The starting design was a 122-residue nanobody (VHH) directed at acylphosphatase (acyP) from Lacticaseibacillus paracasei.

Target sequence: MVKLAKQIVVRGRVQGVGFRWATKMIADNLDISGTIENRSDGSVFIQAAGEPLNLAKFVAKVKAGPNPYANVSTYEEQPLEDVPNFRGFQVTG

Starting design: QVQLVESGGGVVQPGRSLRLSCAASGFTFSERDMGWYRQAPGKQRELVASLSHSGGYTLYADSVKGRFTISRDNSKNTMYLQMNSLKPEDTAVYYCAKDLLYSSPGYGSDYWGQGTQVTVSS

Backbone model:
């Protein structure tokens, strides 16, 4: 079973609006593992791993805003070459 | 189990102030974004204000900007809403909410308090 992994940075109205926990809900429903954290510069940093189709669905939902209060103004991603052994999807900060 | 208990509502004249409190238990309060919603008679519940787990980032509805201030004391597991310059339009039941997942399936009833009534009338 092939998994892909991505590192994602999003900016906009993404902190203080329930972004991380709404994103965790989406990840759990799609069997995406990884982490999510707020950064001090106001961005949200995500590591996400899963089956290619589910990861693509996850990315689409993150870009669209995982809840009505979030607004993603920029989205950046990079592939993760060495996929960490994540235990589910966790909010780390 | 998650419990959210709102308090501090009442009947006040226009232009006056109230301070709402939300006492939280059953989860690690300091890790969660929190918010205040309100629901006026015949209207849908709407977000009034939210803030990040640390208190560093906030969002306010346009109708309350400059009048309301959301805050939290993580050492007391309590969130507050300071409501200044109250108007009749602010009359509603006010609810505190965990994680701002109101419109998300599976989180509704477990993440709401019973609400506190605020009535602004002469």
């Amino acid at each position: 079973m092939v998994k892909l992994a991505k590192q994602i940075v999003v900016r906009g109205r993404v902190q203080g609006v329930g972004f991380r926990w709404a994103t965790k809900m989406i990840a759990d429903n799609l069997d995406i593992s990884g982490t999510i954290e707020n950064r001090s510069d106001g961005s949200v940093f995500i590591q996400a791993a899963g089956e290619p189709l589910n990861l693509a669905k996850f990315v689409a939902k993150v870009k669209a805003g995982p809840n009505p209060y979030a607004n993603v103004s920029t989205y950046e991603e990079q592939p993760l070459e060495d996929v960490p052994n994540f235990r589910g999807f966790q909010v780390t900060g | 189990q998650v419990q959210l208990v709102e308090s501090g509502g009442g009947v006040v004249q226009p232009g006056r102030s109230l301070r709402l409190s939300c006492a939280a238990s059953g989860f690690t309060f300091s890790e969660r974004d929190m918010g205040w919603y309100r629901q006026a008679p015949g209207k849908q519940r709407e977000l009034v204000a939210s803030l990040s787990h640390s208190g560093g980032y906030t969002l306010y509805a346009d109708s309350v900007k400059g009048r309301f201030t959301i805050s939290r004391d993580n050492s007391k597991n309590t969130m507050y809403l300071q409501m200044n310059s109250l108007k009749p339009e602010d009359t509603a039941v006010y609810y505190c909410a965990k994680d701002l997942l109101y419109s998300s399936p599976g989180y509704g009833s477990d993440y709401w308090g019973q609400g506190t009534q605020v009535t602004v009338s002469s």

All structures and binding outcomes here were computed, not measured. Numbering runs sequentially along each chain, without an antibody scheme.

In the starting model, binder D33 (CDR1) and S50 (CDR2) hydrogen-bonded to the backbone of the target's G16–G18 loop, and D33 formed a salt bridge with target R20. Along the adjoining target helix, binder H53 lay against R20, R32 against W21, and S104 and Y107 against M25. Binder Y37, L47 and L100 gathered around target Y69, while binder Y57 and L59 covered further loop residues.

## Trial 1: R32->L

Per the model, R32->L in CDR1 probably lowered affinity sharply. Arginine had rested on target W21, whereas leucine left the binder without a reliable placement. Arginine's flat, charged end can stack on a tryptophan ring, and leucine may have been unable to replace that interaction.

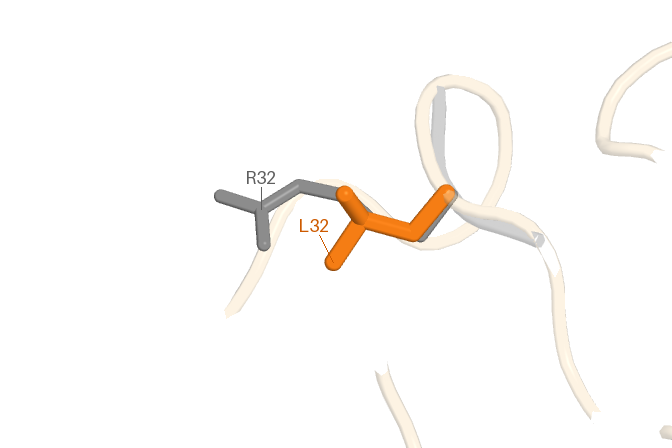
R32->L with the old binder overlaid on the new pose, old side chain gray and new orange; target residues, blue in close-ups, are too distant to appear. Here and below, any dashes link polar atoms that lie close in one sampled model; the text goes by what most predictions agree on, which may be fewer bonds.

## Trial 2: L101->M

The predicted verdict on L101->M in CDR3 was a neutral change. Leucine had only grazed target W21, A22 and M25, while methionine settled against M25. That firmer contact brought no evident advantage, and the starting design remained the current lead.

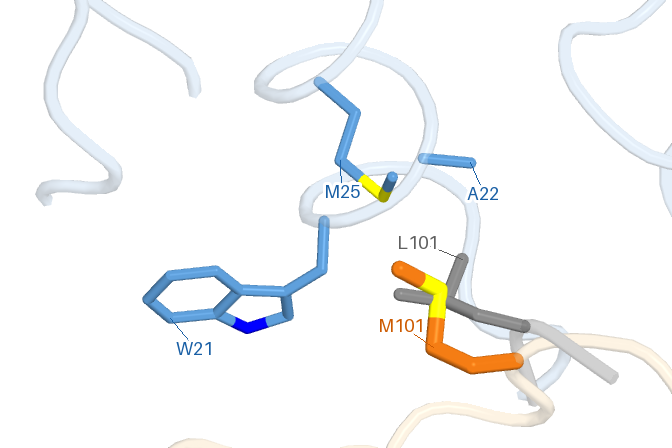
L101->M with target W21, A22 and M25.

## Trial 3: R32->V

As far as predicted binding went, R32->V was strongly detrimental. Where arginine had leaned on target W21, valine gave no dependable model of the complex. Like leucine, it is branched and aliphatic, so hydrophobicity alone seemed insufficient here.

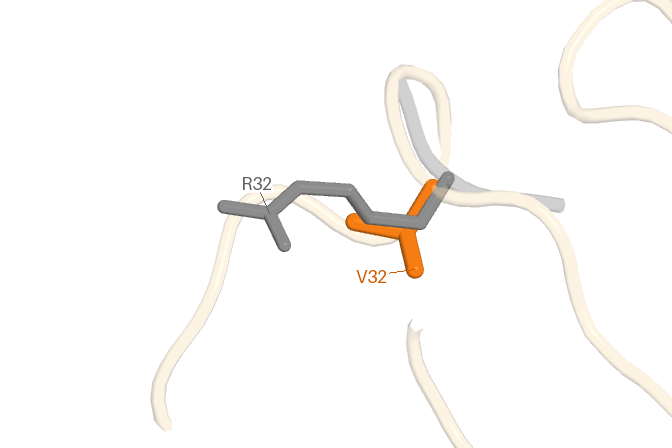
R32->V with the old binder overlaid on the new pose and no target residue near enough to draw.

## Trial 4: R32->Y

According to the model, R32->Y probably raised affinity, and this variant became the current lead. Tyrosine packed against target W21, as arginine had. With the partner unchanged, the gain plausibly came from a better fit between two aromatic rings.

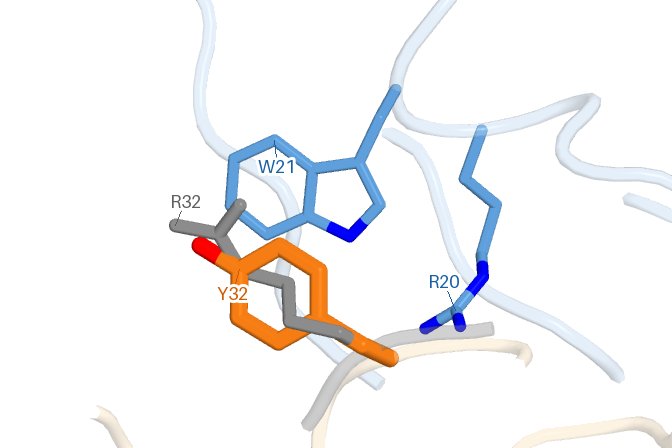
R32->Y with target R20 and W21.

## Trial 5: L101->F

In summary, L101->F was a large predicted setback. In the current lead, leucine just brushed target Y69; with phenylalanine, the binding arrangement became uncertain. Since flexible methionine had been tolerated in the starting design, a bulky, rigid ring may have been hard for CDR3 to accommodate.

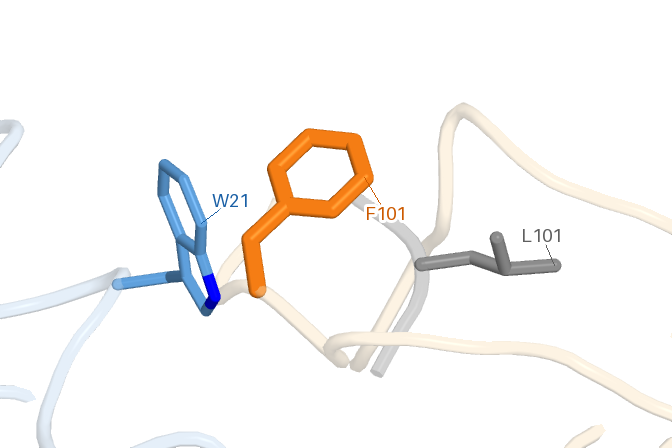
L101->F with target W21, the old binder overlaid on the new pose.

## Trial 6: Y32->M

For modelled binding, Y32->M was highly unfavorable. Tyrosine had lain against target W21, but the methionine variant could not be placed with confidence. The two residues that worked here, arginine and tyrosine, both carry a planar group that leucine, valine and methionine lack, suggesting that W21 preferred a flat partner.

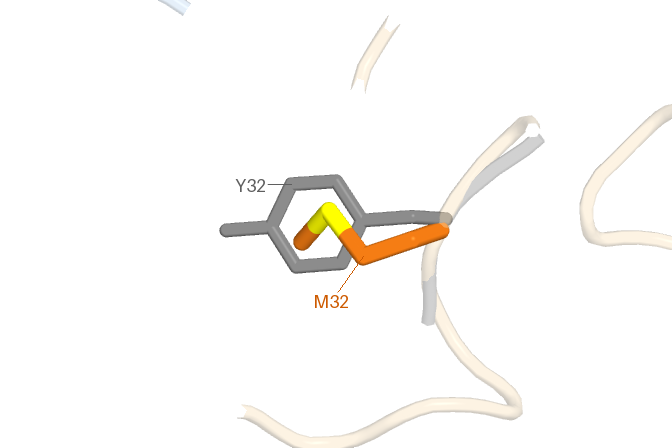
Y32->M with the old binder overlaid on the new pose and no target residue in drawing range.

## Trial 7: S104->Q

Per the model, S104->Q in CDR3 probably did not alter affinity. Serine had no consistent target contact in the current lead, whereas glutamine packed against and hydrogen-bonded to target Y69. Binder L101 also met target M25, and binder Y102 met target W21. The added contacts yielded no apparent net gain, and the substitution was not kept.

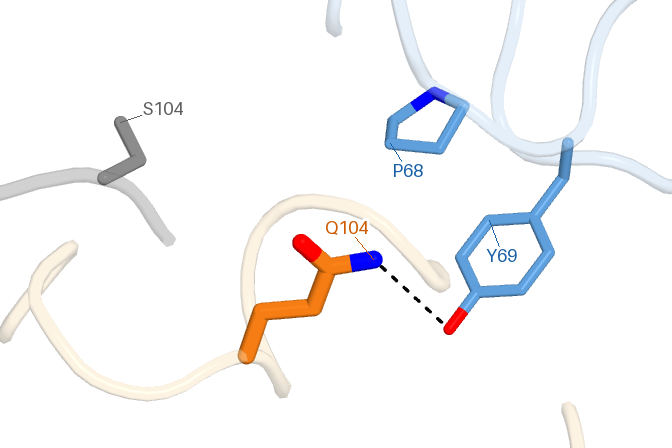
S104->Q with target P68 and Y69, the old binder overlaid on the new pose.

## Trial 8: S104->M

The computed result for S104->M was a neutral change. Unlike serine, methionine reached target M25, as did binder L101, while binder S103 came against target P68. Again, a broader set of contacts did not make a better design, and serine stayed.

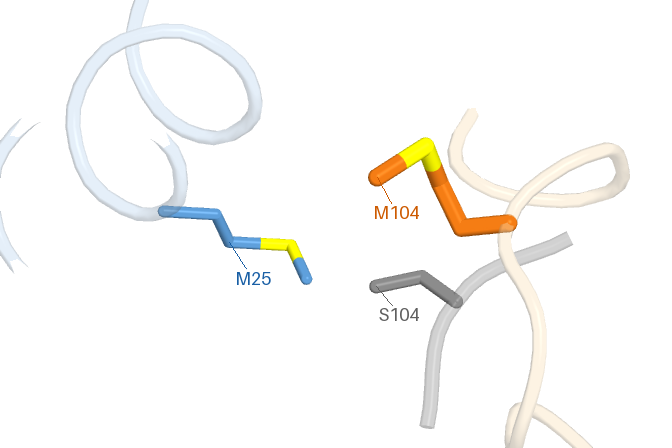
S104->M with target M25.

## Trial 9: S104->E

As far as predicted binding went, S104->E was beneficial, and it joined Y32 in the current lead. Neither serine nor glutamate touched the target consistently, so the contacts did not explain the gain. Because similarly sized glutamine had made little difference, a longer-range effect of the negative charge was one possibility.

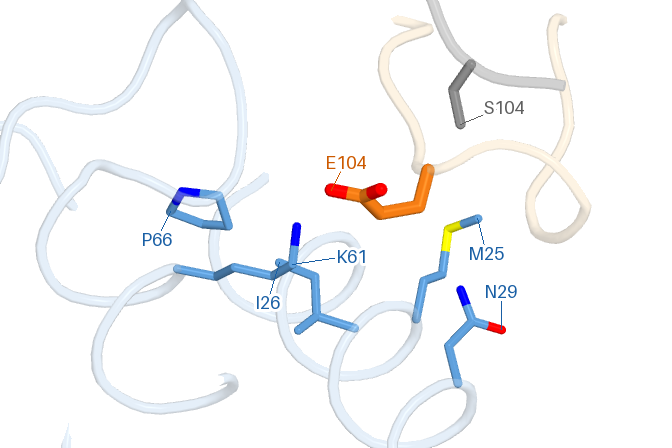
S104->E with target M25, I26, N29, K61 and P66, the old binder overlaid on the new pose.

## Trial 10: L100->F

The model indicated that L100->F in CDR3 probably reduced affinity greatly. Leucine had touched both V17 and Y69, on separate target loops, and phenylalanine produced no trustworthy pose. The space between those loops may have been too tight for a rigid ring.

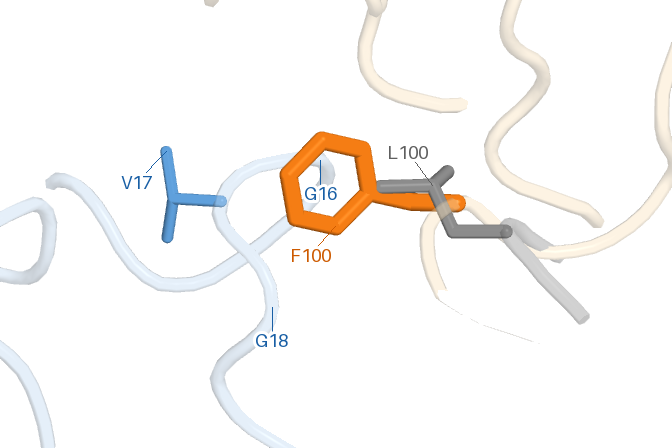
L100->F with target G16, V17 and G18, the old binder overlaid on the new pose.

## Trial 11: H53->E

On balance, H53->E in CDR2 was predicted to be neutral, and histidine was retained. Glutamate preserved the packing against target R20 and the hydrogen bond to target N38, adding a salt bridge to R20 but losing the packing against N38. Elsewhere, binder L59 gained contact with target V17, binder D33 lost its hydrogen bond to the target's G16 backbone, and binder D99 left target W21. These gains and losses may have cancelled.

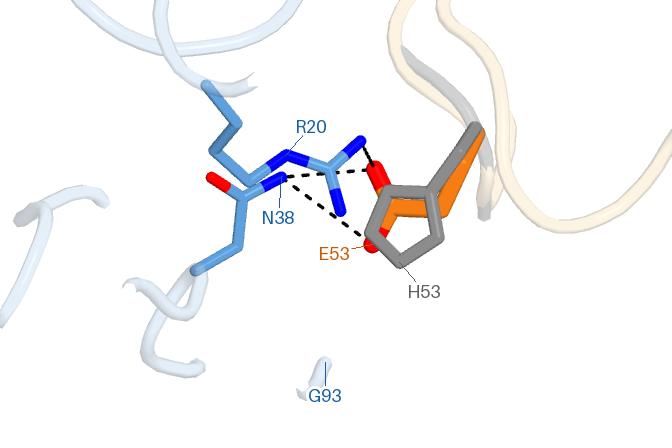
H53->E with target R20, N38 and G93.

## Trial 12: L100->M

In terms of computed binding, L100->M was beneficial, and it was carried into the current lead. Methionine contacted the same target residues as leucine, V17 and Y69. Its flexible, unbranched chain may have fitted between them better than either branched leucine or rigid phenylalanine.

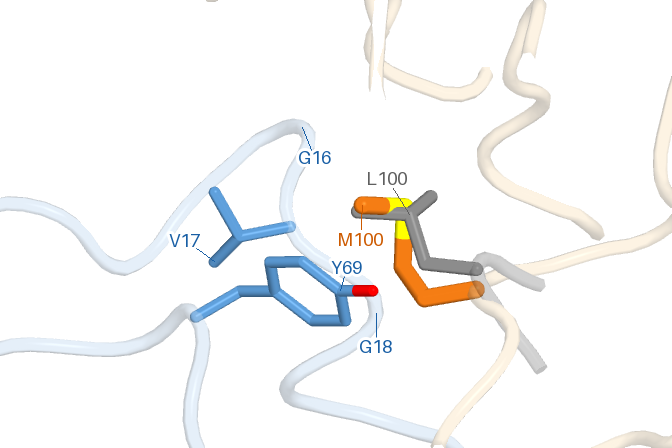
L100->M with target G16, V17, G18 and Y69.

## Trial 13: S50->Q

Per the model, S50->Q in CDR2 probably weakened binding severely. Serine had hydrogen-bonded to the backbone of target G16, and no convincing complex emerged with glutamine. Glutamine can also form hydrogen bonds, but was perhaps too long for such a close approach to the loop.

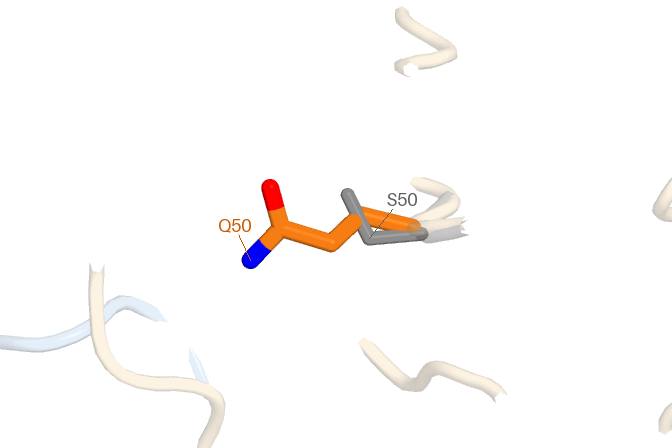
S50->Q with the old binder overlaid on the new pose and no target residue close enough to show.

## Trial 14: L101->V

The prediction for L101->V was a setback, so leucine stayed. Both residues hydrogen-bonded to target Y69 through their backbone, and binder E31 gained packing against target W21, leaving the loss unexplained by contacts. Valine branches next to the backbone, unlike leucine or methionine, and may have suited the CDR3 conformation less well.

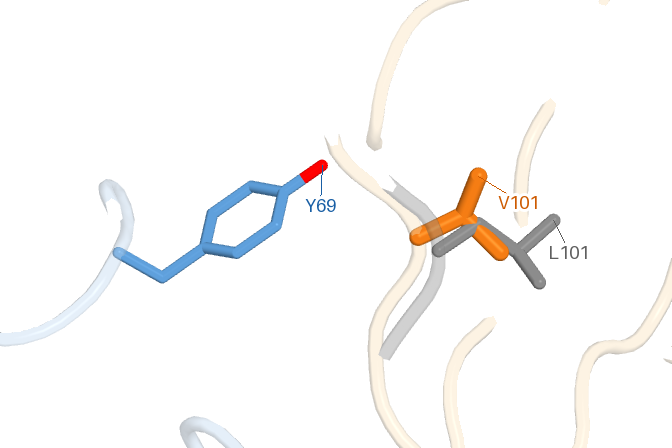
L101->V with target Y69.

## The final design and the target's preferences

The best design combined R32->Y, S104->E and L100->M. It was predicted to be far better than the start, with a confidently modelled interface.

Final design: QVQLVESGGGVVQPGRSLRLSCAASGFTFSEYDMGWYRQAPGKQRELVASLSHSGGYTLYADSVKGRFTISRDNSKNTMYLQMNSLKPEDTAVYYCAKDMLYSEPGYGSDYWGQGTQVTVSS

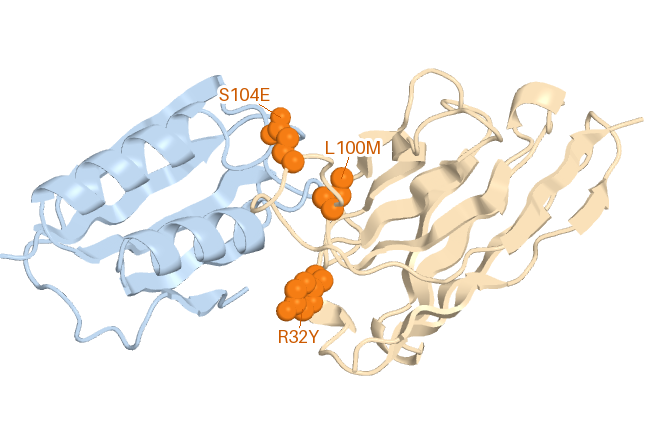
The whole final complex, target pale blue and binder pale orange, with the substituted side chains Y32, M100 and E104 as orange spheres.

At the target's G16–G18 loop, the predictions favored short polar side chains that bond to backbone. Binder D33 and S50 filled that role, with D33 also pairing with target R20. Beside target W21, they favored a planar side chain at binder position 32, tyrosine being the best tried. Between target V17 and Y69, they favored a flexible hydrophobic one, methionine, at binder position 100.

Binder Y37, L47 and Y102 also surrounded target Y69, while binder Y57 engaged target Q15, S40 and G42, and binder L59 met target R13. These binder residues, like D33, were never varied, so their importance was inferred from contacts alone. Binder position 53 accepted histidine or glutamate, 101 accepted leucine or methionine, and 104 did best with glutamate despite having no steady partner.

The predictions argued against aliphatic side chains at binder position 32, glutamine at 50, phenylalanine at 100 or 101 and, less strongly, valine at 101. Overall, they favored refining the fit at target W21, V17 and Y69 over simply adding contacts.